User: The target is a polyhydroxyalkanoic acid system protein from Sphingomonadales.

Target sequence: MGEPVTVNIPHKLGLAEARNRIGSGIHTLSDVIPGASLTDHHWEGDHLHFTLEAIGQRIISDMHVREDEVYAVLDLPPMLAMFANKIKAKLQKEAPKMLE

Starting minibinder: SEDFRALKAFLRQLIKWANRQLADPRVSEHDKRVLRRIRAILRRGYNSRSAVEKKAAVKETARVAVRNGASKKITDMFRYAAWLVEFFLEDVRD

This is the structural model for those sequences.
Amino acid sequence: MGEPVTVNIPHKLGLAEARNRIGSGIHTLSDVIPGASLTDHHWEGDHLHFTLEAIGQRIISDMHVREDEVYAVLDLPPMLAMFANKIKAKLQKEAPKMLE
Amino acid sequence: SEDFRALKAFLRQLIKWANRQLADPRVSEHDKRVLRRIRAILRRGYNSRSAVEKKAAVKETARVAVRNGASKKITDMFRYAAWLVEFFLEDVRD
Repeated sequence: MGEPVTVNIPHKLGLAEARNRIGSGIHTLSDVIPGASLTDHHWEGDHLHFTLEAIGQRIISDMHVREDEVYAVLDLPPMLAMFANKIKAKLQKEAPKMLE
Repeated sequence: SEDFRALKAFLRQLIKWANRQLADPRVSEHDKRVLRRIRAILRRGYNSRSAVEKKAAVKETARVAVRNGASKKITDMFRYAAWLVEFFLEDVRD
């Protein structure tokens, strides 16, 4: 629908540990975000596809886990798309902390 | 600033969402009464020139929805909106 948001998140964990952290991390999102639920997630190789749904709006993510980075592609619903730059900036600032 | 315009646009989208609910005959009269109060709060925030007042308006809608026992759809919407302000927009200035 709209333009996807892309974020590169460097890390020094290596593929296996980064994969574990990313897989665990997505399960906490519905606990943190009011009214959100994780309605789908699956691995396809080292790509994690997941959907968060809140108030009839869907965030669709494809996270590519690599040896030294995670590359995330986010499709934002209409209400969030107006904040795309803020979302990207926040993720670039905060997501690396999850992979330290 | 671009960030201030985004906060204003967010308030407008919330007002539009509230109006869609108010026009929906499937929404209960109780929910509509709460939504009219929420819409008044949002309109005051929208019309204010203060980023602080705009952010406060969004947060207040969540409290009003919960305090007045609005349905899950209504409370989830405004709790989600308040979270977005707190997580993404807290640093927005006039």

All structures and binding changes here are computed predictions, not laboratory measurements. What happens with W83->R + L84->F?

Model: Binder W83 lies against target V32, I33 and P34 and hydrogen-bonds to the V32 backbone, while binder L84 touches target L80. The variant is a far better predicted binder and becomes the parent for further edits.

The binder shifts: R83 only grazes target P34 and G35, F84 reaches target I33, P34, I55, L80 and F83, and binder A6 and A9 meet target M82. Removing the bulky tryptophan may let the helices settle better, but the two edits cannot be separated here.

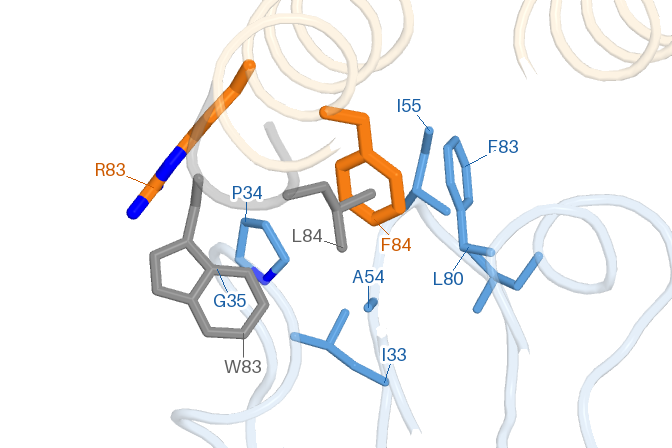
W83->R + L84->F, with old side chains in gray, new ones in orange, and target residues including P34, I55, L80 and F83 in blue. These views use one predicted model apiece and draw its polar contacts as dashes; only those that persist from model to model count as bonds in the text.

User: What about F84->L + E90->P?

Model: F84, on binder helix 4, holds that broad hydrophobic patch, while loop residue E90 has no stable contact. This pair gives a better predicted binder and is carried forward.

The restored leucine keeps target P34, L80 and F83, and P90 stays off the target. Leucine may fit this pose more comfortably, or proline may stiffen the loop. Either way, position 84 does not seem to need a ring.

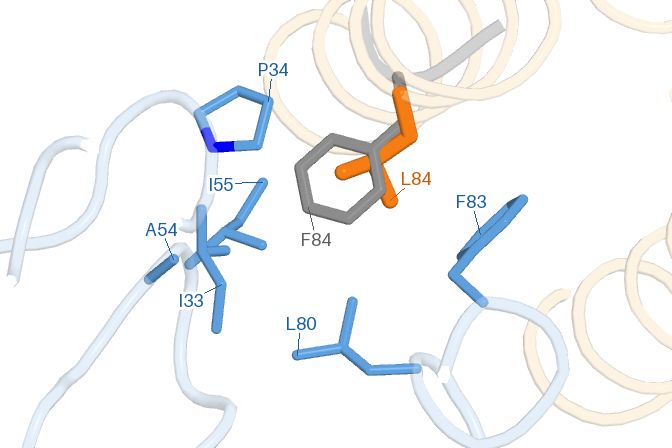
F84->L among target I33, P34, I55, L80 and F83.

User: How does E2->W + L89->R fare?

Model: E2, on binder helix 1, hydrogen-bonds to target N85, and loop residue L89 rests on target F83. The result is a far poorer predicted binder, so the parent stays.

W2 touches target F83 and K86 and hydrogen-bonds to the M82 backbone. R89 merely brushes target K86, which loses its salt bridge to binder D3. Replacing the leucine over target F83 with a charged residue is a plausible cost, though the tryptophan may contribute.

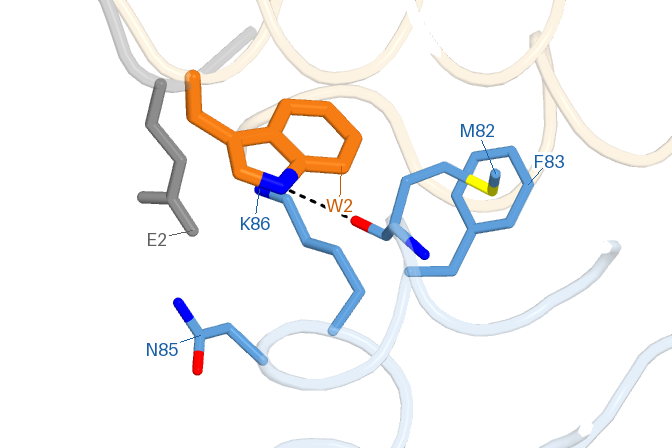
E2->W beside target M82, F83, N85 and K86.

User: And I74->V?

Model: I74, on binder helix 4, makes no lasting target contact. Predicted binding is about the same, and the parent is kept. Valine also stays clear, so the missing carbon probably matters little to the interface.

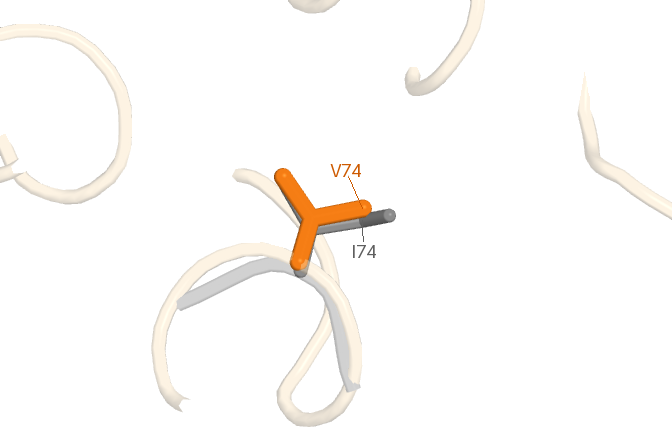
I74->V, with no target residue near enough to show.

User: What does Y80->M + F87->L do?

Model: On helix 4, binder Y80 touches target P34, A54 and I55 and hydrogen-bonds to the P34 backbone. Binder F87 meets target P34 and K90. The variant is a comparable predicted binder and is not adopted.

M80 contacts target G35 and I55, L87 keeps target P34, and binder F10 and L84 pick up target I55. This hydrophobic repacking may offset the lost hydrogen bond.

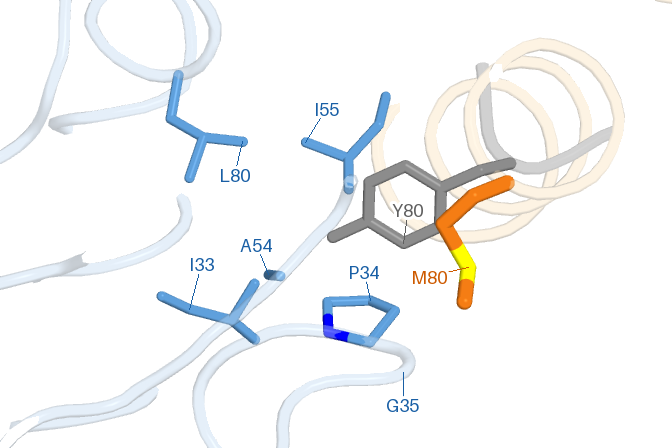
Y80->M near target P34, G35, A54 and I55.

User: What comes of F10->S?

Model: F10, on binder helix 1, sits against target M79, M82 and F83. Serine makes a much poorer predicted binder, and the parent stands.

S10 hardly reaches target M82 and F83, and binder A6 and A9 lose target M82 too. A small polar group probably cannot fill the ring's space among these greasy side chains, loosening the neighboring stretch of helix.

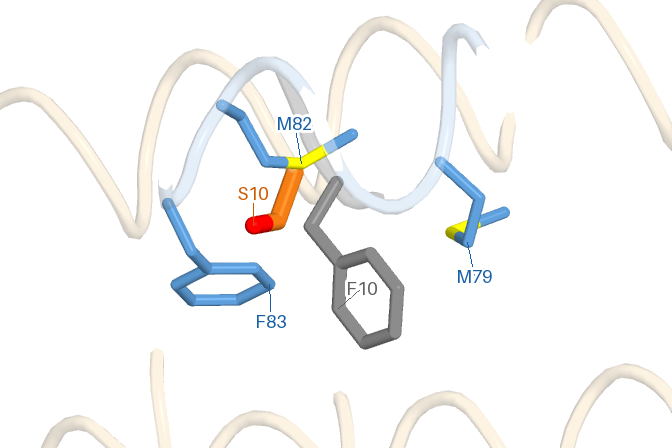
F10->S facing target M79, M82 and F83.

User: How about L84->V?

Model: Binder L84 contacts target P34, L80 and F83. Little changes in predicted binding, so leucine stays. The shorter valine retains only target F83, while binder F87 gains target V32, suggesting that a smaller hydrophobic residue is tolerated as its neighbors adjust.

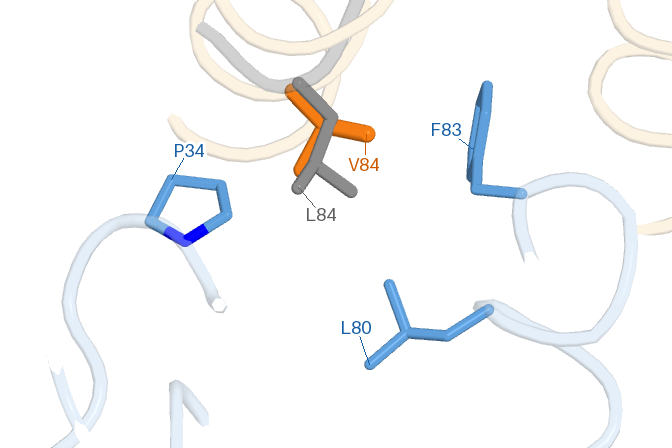
L84->V with target P34, L80 and F83.

User: And A18->V?

Model: A18, on binder helix 1, has no consistent target partner. The variant is an equivalent predicted binder and is set aside. Valine finds no partner either, so the added bulk apparently falls outside the interface.

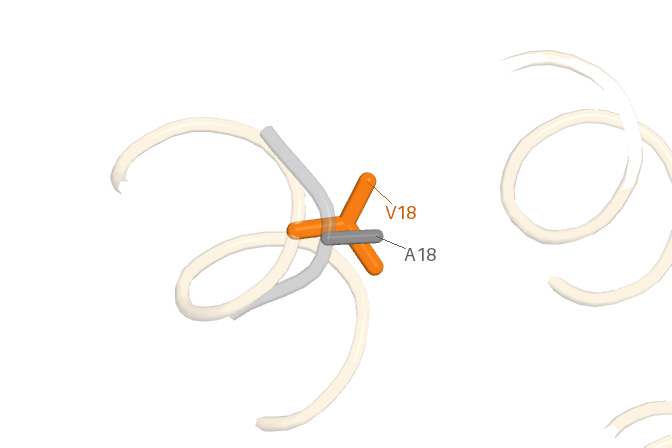
A18->V, with no target residue in range.

User: What is the effect of E2->D?

Model: Binder E2 supplies the hydrogen bond to target N85. Predicted binding holds roughly level, and the parent remains.

The shorter aspartate loses that bond, and the salt bridge from binder D3 to target K86 also goes. Both therefore seem dispensable, and their loss alone is unlikely to explain E2->W + L89->R.

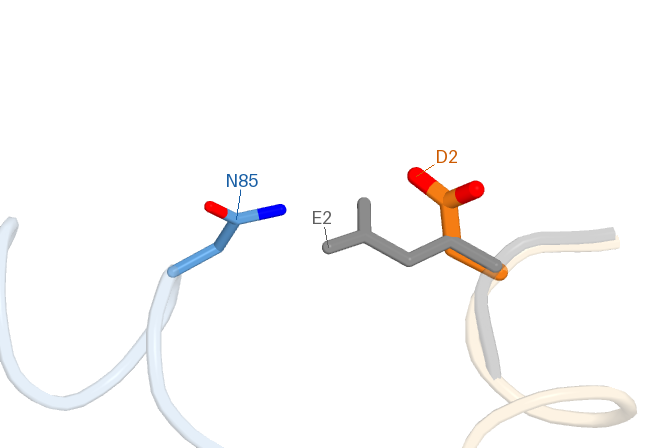
E2->D near target N85.

User: What happens with L14->I + F87->N?

Model: L14, on binder helix 1, touches target M79, and binder F87 touches target P34 and K90. This is neither a better nor a poorer predicted binder, so neither edit is kept. I14 still meets target M79 and N87 still meets target P34, which suggests that the ring's contact with target K90 adds little.

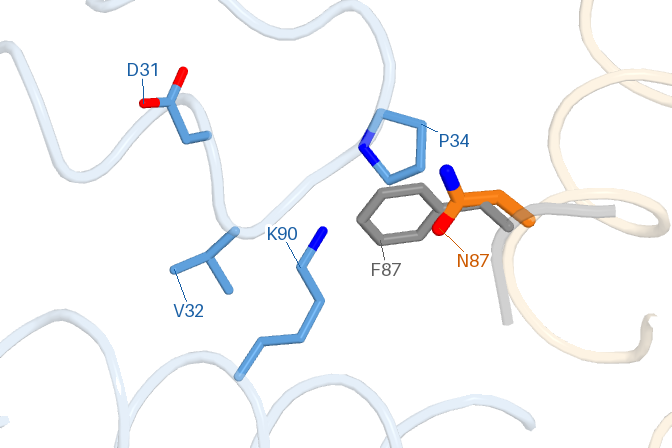
F87->N beside target D31, V32, P34 and K90.

User: And F10->H + R83->N?

Model: Binder F10 lies against target M79, M82 and F83, and binder R83 against target P34. The pair yields a similar predicted binder, leaving the parent in place.

H10 holds target M82 and F83, while N83 has no stable contact. Histidine's flat ring may preserve packing that serine could not, and the arginine's own contact appears unimportant.

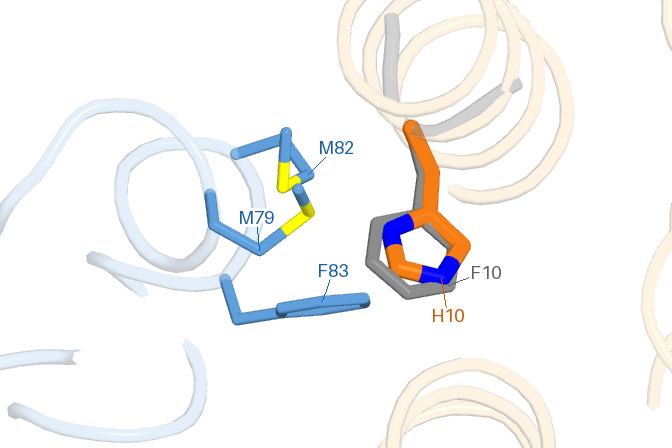
F10->H against target M79, M82 and F83.

User: How does D76->G turn out?

Model: D76, on binder helix 4, only skims target I55. Predicted binding is essentially unchanged, and the edit is dropped. Glycine skims the same residue, so the carboxylate probably contributes little.

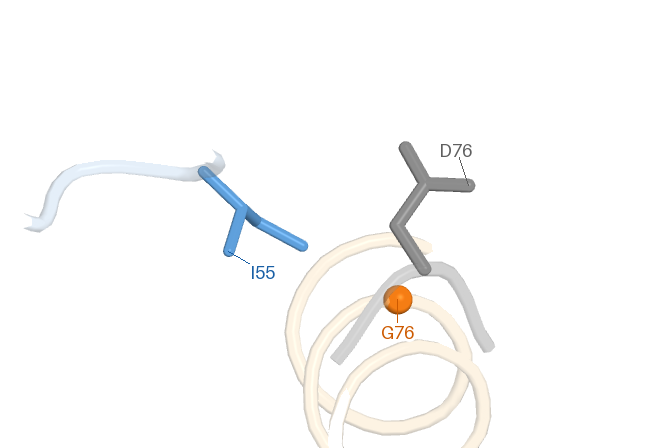
D76->G next to target I55.

User: What about M77->Y?

Model: In the parent, helix 4 residue M77 makes a glancing contact with target I55. As a predicted binder, the variant is on a par with the parent, which is retained.

Y77 reaches target M79, and binder Y80 gains target Q57 and M79, but binder Q13 and L14 lose target M79. The gains and losses may cancel.

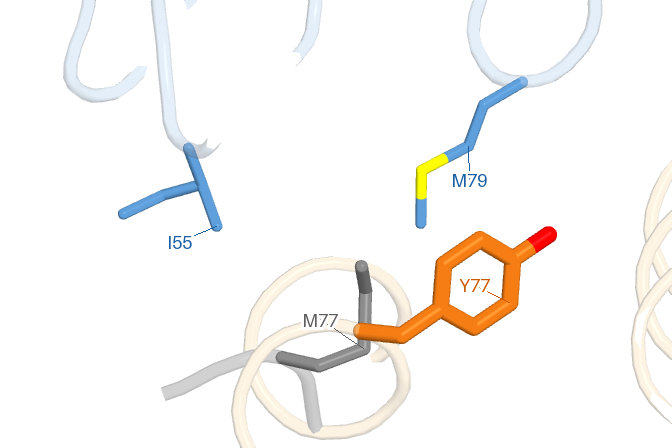
M77->Y with target I55 and M79.

User: What does F10->D + R83->K give?

Model: Binder F10 covers target M79, M82 and F83, and binder R83 leans on target P34. A far poorer predicted binder results, and both edits are discarded.

The binder changes pose, with D10 forming a salt bridge to target K86 and K83 scarcely reaching target P34. Since position 83 tolerated asparagine in another pair, the likelier cause is a charge replacing the ring at a hydrophobic patch, though this variant does not isolate it.

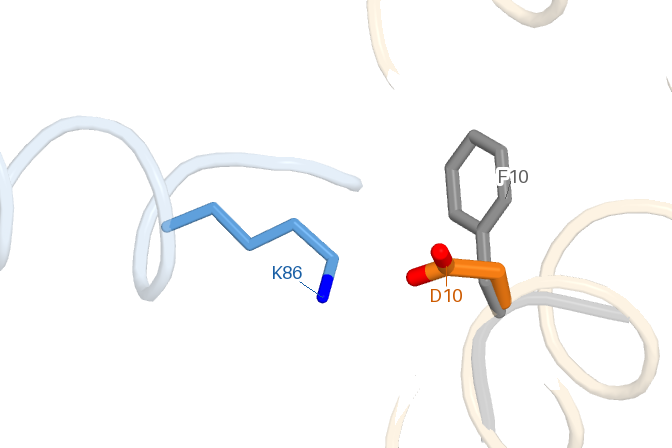
F10->D near target K86, with the old binder overlaid on the new pose.

User: And Y80->V + F87->Y?

Model: Binder Y80 contacts target P34, A54 and I55, with its backbone hydrogen bond, and binder F87 spans target P34 and K90. Predicted binding is much the same, so the parent carries on.

V80 keeps only target I55, while Y87 preserves both partners. New contacts from binder M77 to target M79 and binder L84 to target I55 may compensate for the smaller residue.

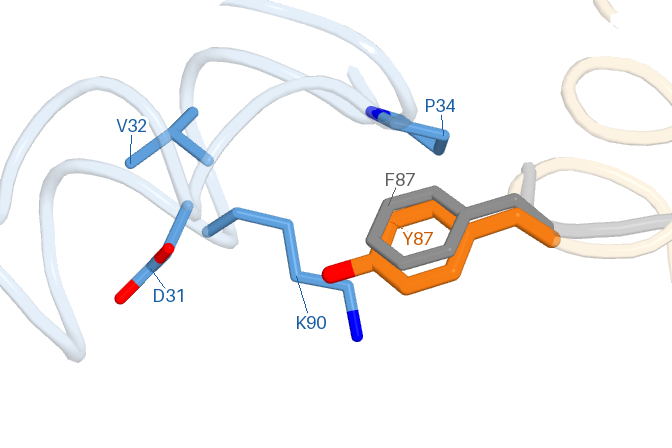
F87->Y alongside target D31, V32, P34 and K90.

User: How does A9->I + W17->M do?

Model: On helix 1, binder A9 touches target M82 and binder W17 touches target M79. Together the edits make a poorer predicted binder and are not kept.

Both new residues keep those partners, but binder A6 loses target M82, and binder Q13 loses target P78 and M79. Isoleucine may crowd the helix away, or methionine may support it less well than tryptophan.

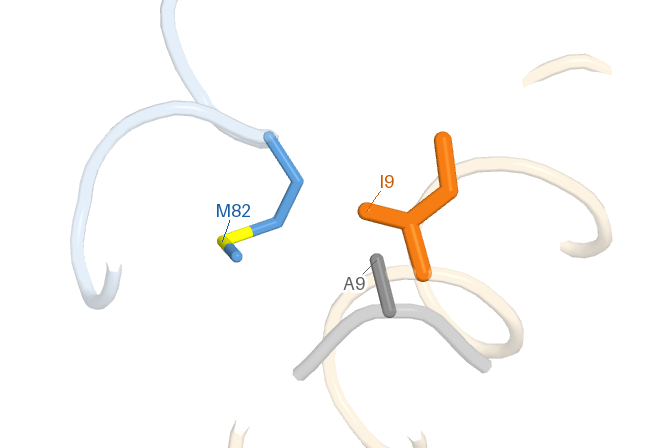
A9->I beside target M82.

User: What happens with Y80->W?

Model: Binder Y80 rests on target P34, A54 and I55, hydrogen-bonded to the P34 backbone. Tryptophan gives a better predicted binder, which becomes the parent.

W80 keeps the hydrogen bond and the contacts with target A54 and I55, and extends to target Q57, M79 and L80. The larger ring probably fills more of this surface while still donating a hydrogen bond, a combination that methionine and valine cannot offer.

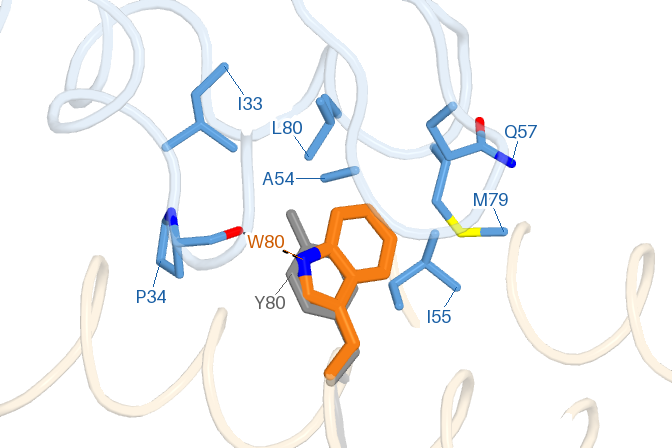
Y80->W among target P34, A54, I55, Q57, M79 and L80.

User: And N19->E + K73->R?

Model: Neither binder N19, on helix 1, nor K73, on helix 4, stays in touch with the target. The variant is a comparable predicted binder, and the parent is unchanged. Both replacements also remain off the interface, which likely explains the lack of effect.

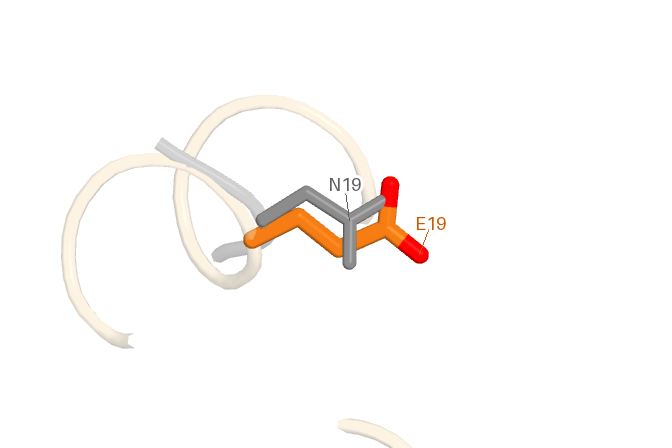
N19->E, with no target residue close enough to draw.

User: Which design ranks highest overall, and what does this target want?

Model: The top design carries W83->R + E90->P + Y80->W. It is a far better predicted binder than the start, with a confidently modelled interface.

Its sequence: SEDFRALKAFLRQLIKWANRQLADPRVSEHDKRVLRRIRAILRRGYNSRSAVEKKAAVKETARVAVRNGASKKITDMFRWAARLVEFFLPDVRD

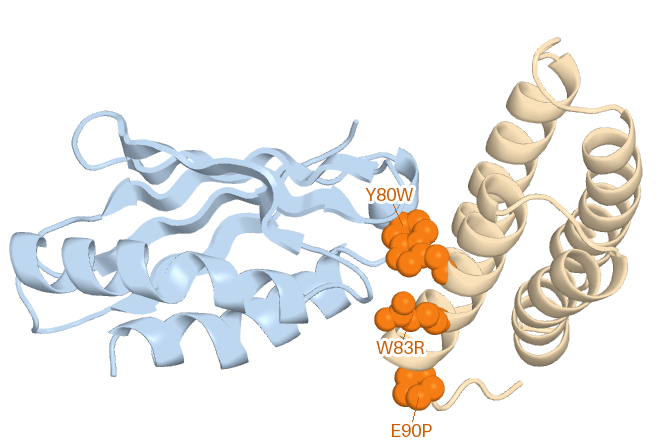
The final complex, with the target in pale blue, the binder in pale orange and side chains that differ from the start as orange spheres.

The predictions favor hydrophobic packing from binder helices 1 and 4. On helix 1, they favor a ring at position 10 against target M79, M82 and F83: phenylalanine fits, and histidine is tolerated in a paired edit. Small A9 and large W17 are best left together.

On helix 4, tryptophan at position 80 is the one gain traced to a single edit, combining broad packing with a hydrogen bond to the target P34 backbone. Leucine or valine suits binder position 84, and position 87 is permissive. The higher-ranked designs lack tryptophan at 83, although that edit is never isolated. Binder F88 contacts target P34, F83, K86, I87 and K90 but is never varied, and binder L89 probably needs to stay hydrophobic.

The predictions argue against a small polar or acidic residue at position 10, and against the pairs E2->W + L89->R and A9->I + W17->M. Edits at binder positions 18, 19, 73, 74 and 76 offer no predicted gain.